The starting design was a nanobody that sat with its CDR2 along a strand of the target, pyrimidine/purine nucleoside phosphorylase from Colwellia psychrerythraea, while CDR1 and CDR3 reached a nearby loop. Every structure and every effect on binding described here was predicted by computation, and none was measured.

Target sequence: MSEFKEVTVTKAASVYFDGKVTSRKVTFNDGSFKTLGIMMPGEYKFGTNEEELMEITAGECEILLAGATEWQNISDGQSFGVPANSSFEVRAKTLIDYCCTYIS

Starting nanobody: EVQLVESGGGLVQPGGSLRLSCAASGGTVSSNEMGWFRQAPGKEREFVAAIVLDLEMMAYADSVKGRFTISADNSKNTAYLQMNSLKPEDTAVYYCAKRRELLGYDWGQGTLVTVSS

With each chain numbered sequentially, binder E56 and M58 made backbone-to-backbone hydrogen bonds with target G47 and K45. Binder E33, A50, V52, M57 and A59 gathered around F17 in the target loop, and E33 also hydrogen-bonded to its backbone. In CDR3, R99 formed a salt bridge with target D18, and L102 rested on target V15.

## Round 1: R99N+L102Y

The first round replaced both the arginine paired with target D18 and the leucine on target V15. Predicted binding was essentially unchanged, and the starting design remained the running best. Binder N99 only grazed D18, while Y102 kept the V15 contact. Either the salt bridge contributed little or the tyrosine made up for its loss.

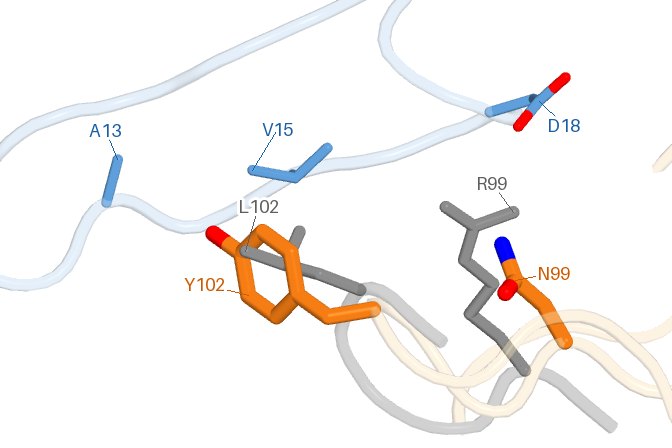
R99N+L102Y is shown beside target A13, V15 and D18, with old side chains in gray, new ones in orange and target residues in blue. Only one of the repeated predictions is pictured each time, with dashes for its possible hydrogen bonds; the text goes by what most predictions agree on, which may be fewer bonds.

## Round 2: A59R

In CDR2, A59 lay against target F17 and Y44. With arginine there, the nanobody was predicted to bind worse, and the replacement was dropped. No reliable pose emerged, perhaps because a long side chain could not fit where a methyl group had met two aromatic residues.

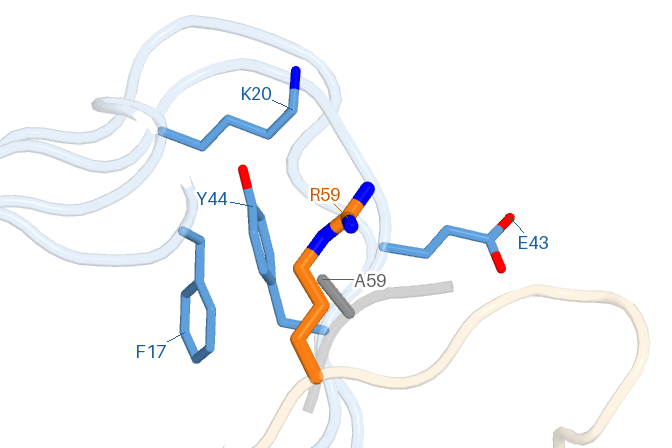
A59R is shown with target F17, K20, E43 and Y44.

## Round 3: E33H+A59I

Histidine replaced the CDR1 glutamate bonded to the backbone of target F17, and isoleucine replaced the alanine beside target F17 and Y44. Predicted affinity was lower, so neither was kept. The binder could not be placed with confidence. A lost hydrogen bond and crowding by the branched isoleucine were both plausible causes.

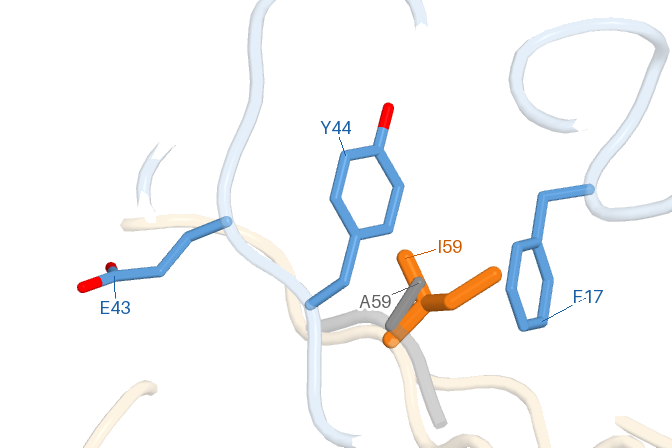
A59I is laid onto the earlier pose, near target F17, E43 and Y44.

## Round 4: M58I

Binder M58 both packed against target K45 and paired with its backbone. Isoleucine left predicted binding about the same, and methionine stayed. The backbone bond survived, the packing disappeared, and binder Y105 gained a hydrogen bond to the backbone of target D18. Main-chain pairing can accommodate different side chains, which may explain the tolerance.

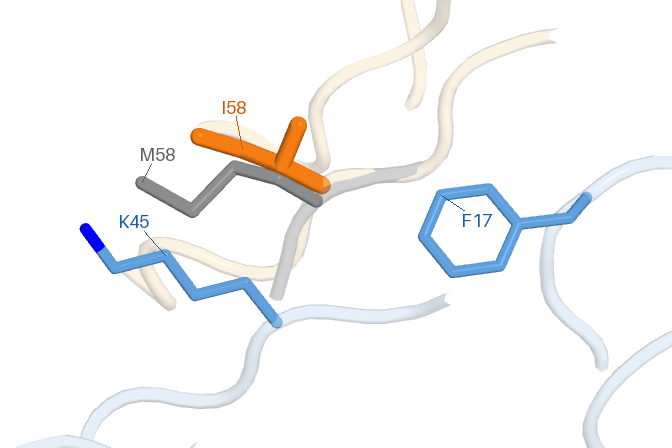
M58I appears alongside target F17 and K45.

## Round 5: L55V+A59F

This round shortened the CDR2 leucine on target Y16 and put a phenyl ring on the alanine facing target F17 and Y44. The variant was expected to be a weaker binder and was set aside. Its pose was uncertain. Crowding at binder position 59 would agree with rounds 2 and 3, though the valine could also have contributed.

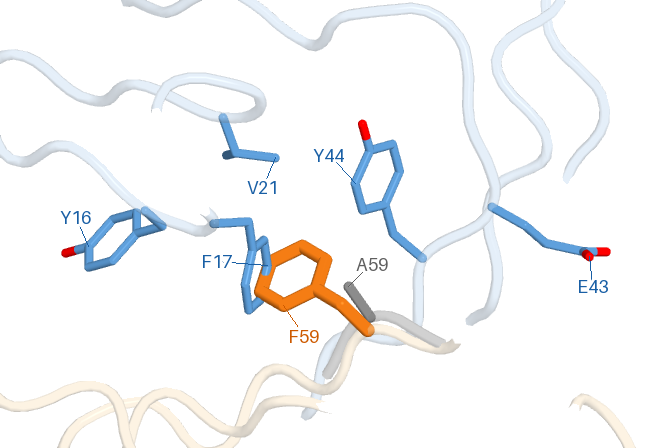
A59F is overlaid on the earlier pose, among target Y16, F17, V21, E43 and Y44.

## Round 6: E33K+V52T

Binder E33 and V52 both touched target F17; one had its charge reversed, and the other exchanged a methyl for a hydroxyl. Predicted binding was reduced, and the running best stood. There was no dependable pose to inspect. Lysine's side chain cannot accept a hydrogen bond as glutamate's can, and threonine is less hydrophobic than valine, so either might have disturbed the site.

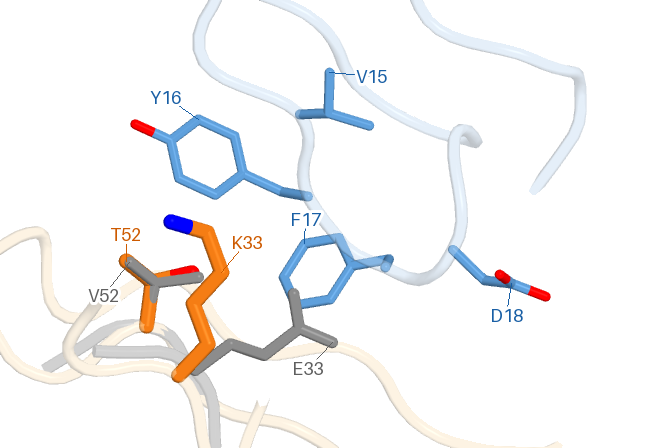
E33K+V52T is placed on the earlier pose, with target V15, Y16, F17 and D18.

## Round 7: Y105F

Y105 in CDR3 made only glancing contact with target D18, and this replacement removed just its hydroxyl. Predicted affinity fell, so tyrosine was retained. The variant had no well-defined placement. The faint original contact did not explain the loss, although the hydrogen bond seen in round 4 suggested a polar role for this tyrosine.

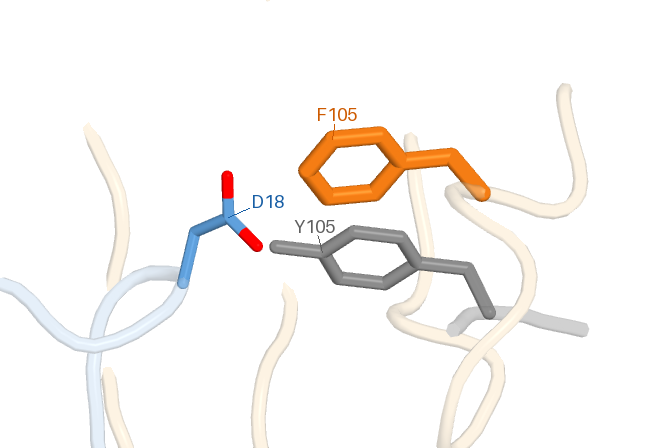
Y105F is drawn next to target D18.

## Round 8: L53S+L55K+M58E

Three hydrophobic CDR2 residues became polar: L53, which had no steady target contact, L55 on target Y16, and M58 on target K45. This design was predicted to bind better and became the running best.

Binder S53 still had no steady partner, K55 only brushed Y16, and E58 preserved both the backbone bond and the packing with K45. A glutamate beside a lysine may have offered favorable electrostatics, but no salt bridge was seen, and the gain belonged to the three replacements together.

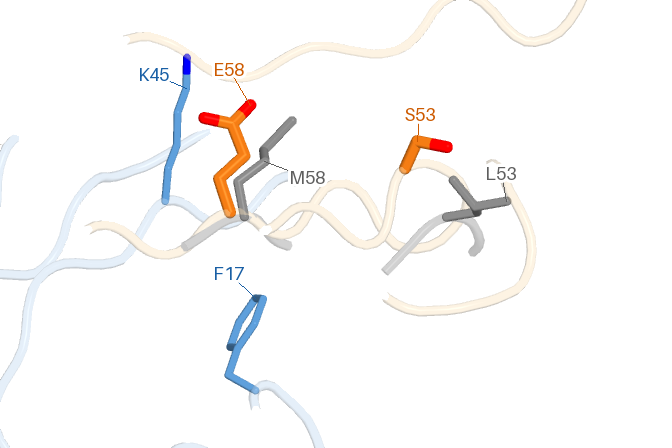
M58E and L53S are shown with target F17 and K45.

## Round 9: A50L+K55M+Y105L

Binder A50 lay against target F17, while K55 and Y105 lightly touched target Y16 and D18, respectively. Replacing all three lowered predicted affinity sharply, and none was carried forward. The complex could not be modelled with confidence. Leucine at 50 may have taken space needed by F17, and the loss of binder Y105 had already proved costly in round 7.

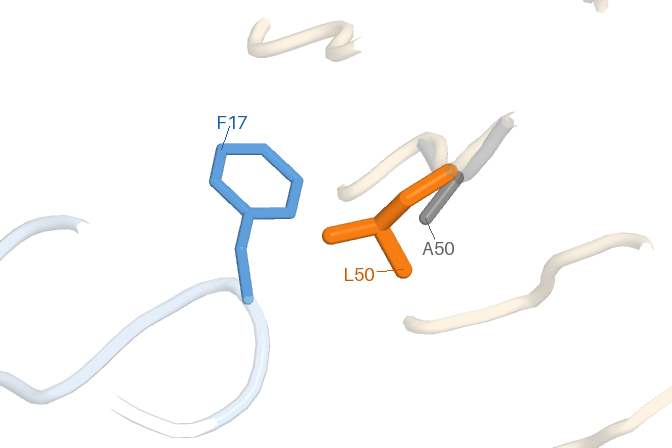
A50L is laid onto the earlier pose beside target F17.

## Round 10: E33F

Here binder E33, which packed against target F17 and bonded to its backbone, was replaced alone. The result was expected to be a much weaker binder and was discarded. No trustworthy pose was found. An aromatic partner for F17 apparently could not substitute for the glutamate's polar contact.

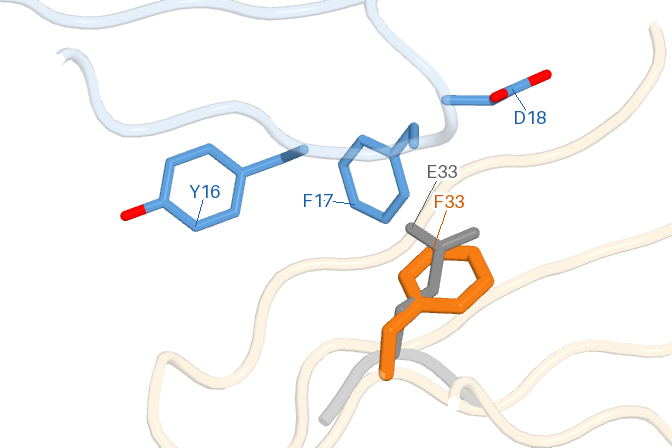
E33F is overlaid on the earlier pose, near target Y16, F17 and D18.

## Round 11: A59W+R99Y

Aromatic residues replaced the alanine against target F17 and Y44 and the arginine paired with target D18. Predicted binding was greatly reduced, leaving the round 8 design in place. The binder's position was unresolved. Tryptophan probably overfilled position 59, although its effect could not be separated from that of R99Y.

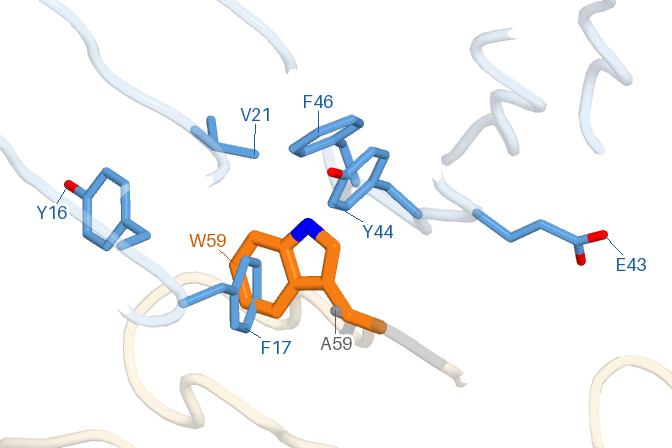
A59W is placed on the earlier pose, among target Y16, F17, V21, E43, Y44 and F46.

## Round 12: L102Y

The CDR3 leucine on target V15 was again changed to tyrosine, this time alone. Predicted affinity was higher, and the variant became the running best.

Y102 itself only skimmed target A12 and A13, but the binder's framework gained contacts: F37 with target D18, and F47 with target F17 and K20. Binder D62 no longer sat close to the like-charged target E43, and R99 lost its salt bridge to target D18. The benefit therefore seemed to come from a reseating of the nanobody more than from the tyrosine's own contacts.

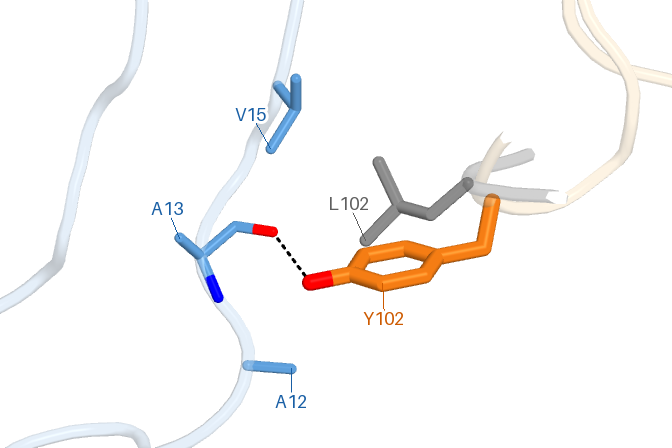
L102Y is shown near target A12, A13 and V15, with the old binder laid onto the new pose.

## Round 13: E33D

This replacement kept the charge of the glutamate bonded to the backbone of target F17 but shortened it by one methylene. The nanobody was predicted to bind far worse, and E33 stayed. No convincing pose remained. Negative charge alone was evidently insufficient, and the carboxylate probably needed glutamate's full reach.

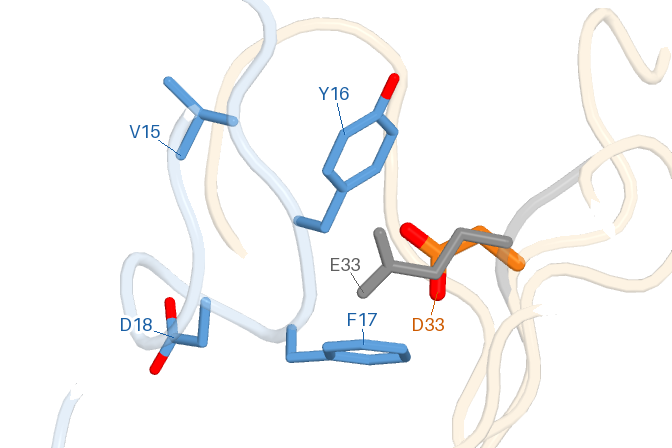
E33D appears with target V15, Y16, F17 and D18.

## Round 14: R99L

In the running best, binder R99 now hydrogen-bonded to the backbone of target V15. Leucine reduced predicted binding and was not adopted. It lost that bond and scarcely reached V15. Since round 1 had tolerated asparagine here, the cost may have reflected a nonpolar side chain near the target's backbone more than a strict need for arginine.

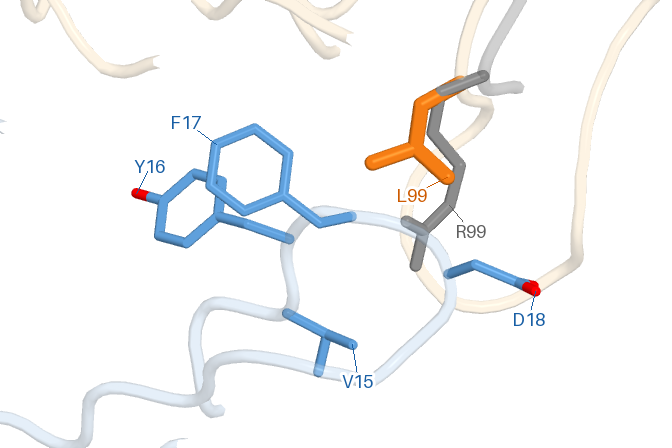
R99L is drawn beside target V15, Y16, F17 and D18.

## Round 15: E58L+A59M

Leucine replaced the glutamate paired with target K45, and methionine replaced the alanine on target F17 and Y44. Predicted affinity was much lower, and both were dropped.

Binder L58 kept the backbone bond and packing, while M59 kept the alanine's partners and added target K20. However, binder F37 and F47 lost the contacts gained in round 12. Methionine may have propped the framework away from the target, and removing the negative charge near K45 may have added to the cost.

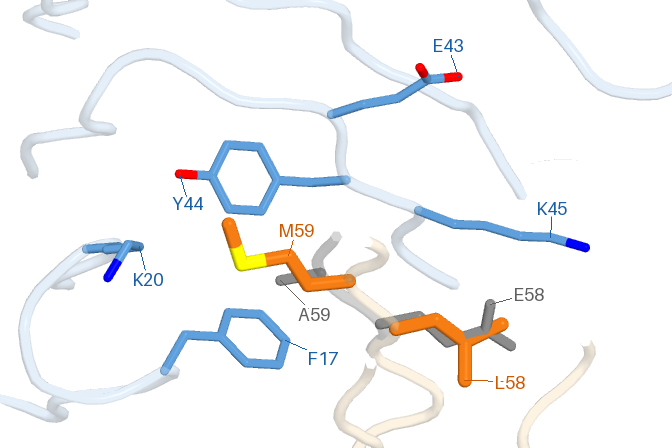
E58L+A59M is shown with target F17, K20, E43, Y44 and K45.

## Round 16: V29S+L103I

V29 in CDR1 had no lasting target contact, whereas L103 in CDR3 rested on target V15. With serine and isoleucine in their places, predicted binding improved, giving a new running best. Neither new residue touched the target steadily, so the contacts did not explain the gain.

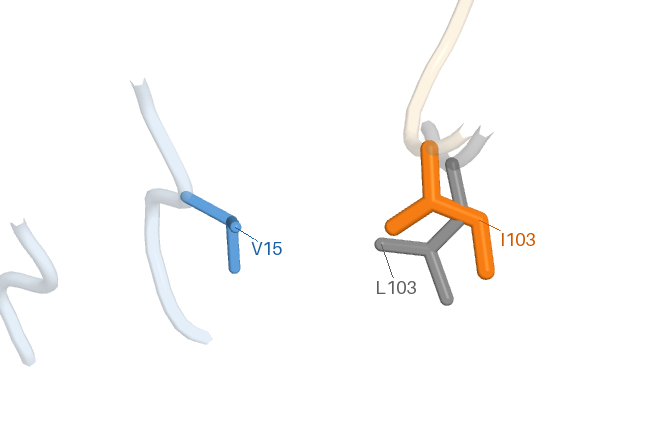
L103I appears near target V15.

## Round 17: R99N+G104L

Asparagine replaced the arginine that packed against target V15 and bonded to its backbone, and leucine replaced a CDR3 glycine with no steady target contact. The design was expected to be a stronger binder and took over as the running best.

Neither new residue held a target contact. Binder I103 now packed against target D18, while Y102 lost a hydrogen bond to the backbone of target A13. Replacing glycine restricts a loop's flexibility, so the pair may have favored a different CDR3 shape, but neither replacement could be credited alone.

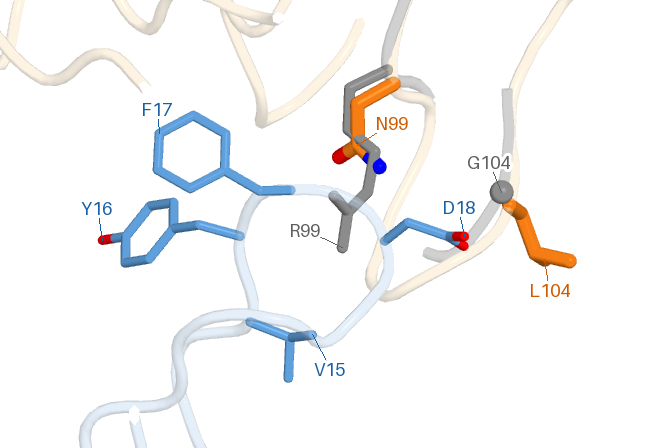
R99N+G104L is drawn with target V15, Y16, F17 and D18.

## Round 18: A50R

Binder A50, still against target F17, became arginine. Predicted affinity dropped steeply, and alanine was kept. The variant could not be positioned reliably. As with leucine in round 9, a larger side chain probably intruded on the space occupied by F17.

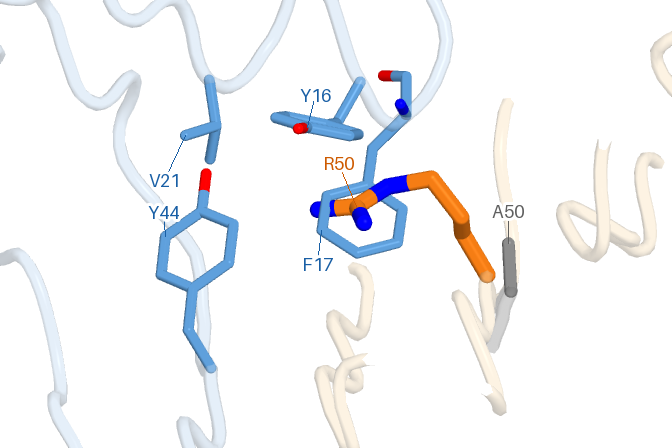
A50R is laid onto the earlier pose, among target Y16, F17, V21 and Y44.

## The final design

The overall best came from round 17 and was predicted to bind far better than the start. It carried V29S+L53S+L55K+M58E+R99N+L102Y+L103I+G104L, and its modelled interface was confident.

Final nanobody: EVQLVESGGGLVQPGGSLRLSCAASGGTSSSNEMGWFRQAPGKEREFVAAIVSDKEMEAYADSVKGRFTISADNSKNTAYLQMNSLKPEDTAVYYCAKNREYILYDWGQGTLVTVSS

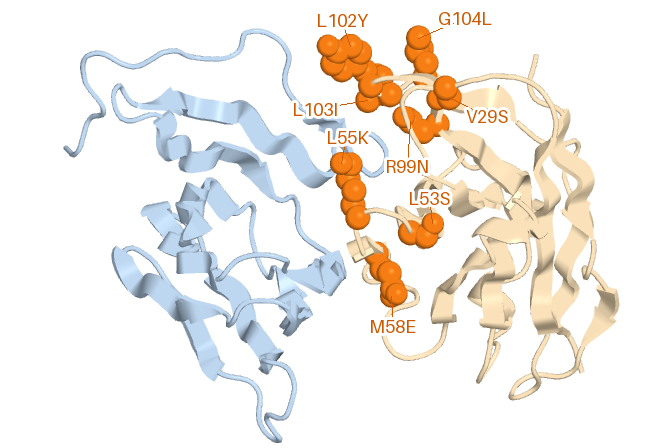
The whole final complex is shown with the target in pale blue, the binder in pale orange and side chains that differ from the start as orange spheres.

## What this target wanted

The predictions favored a close-fitting pocket for target F17, built from binder E33, F47, A50, V52, M57 and A59. They preferred glutamate at 33, where even aspartate fared badly, and alanine at 50 and 59, where every variant with a larger residue lost ground. The hydrophobic V52 was changed only in combination, and F47 and M57 were never varied, so their requirements remained less certain.

Beside the pocket, binder E56, E58 and Y60 paired through their backbones with target G47, K45 and E43. Position 58 kept that pairing with several side chains, and glutamate was a plausible match for K45. Binder K55 lay on target Y16, and K65 on target E43.

Target D18 was met by binder F37, I103 and Y105, and target V15 by Y102. The predictions favored tyrosine at both 102 and 105 and accepted polar arginine or asparagine at 99, with no need for the original salt bridge. Gains came from replacements around an untouched pocket, and the changes to avoid were added bulk at 50 or 59, loss of the hydroxyl at 105, and loss of glutamate at 33.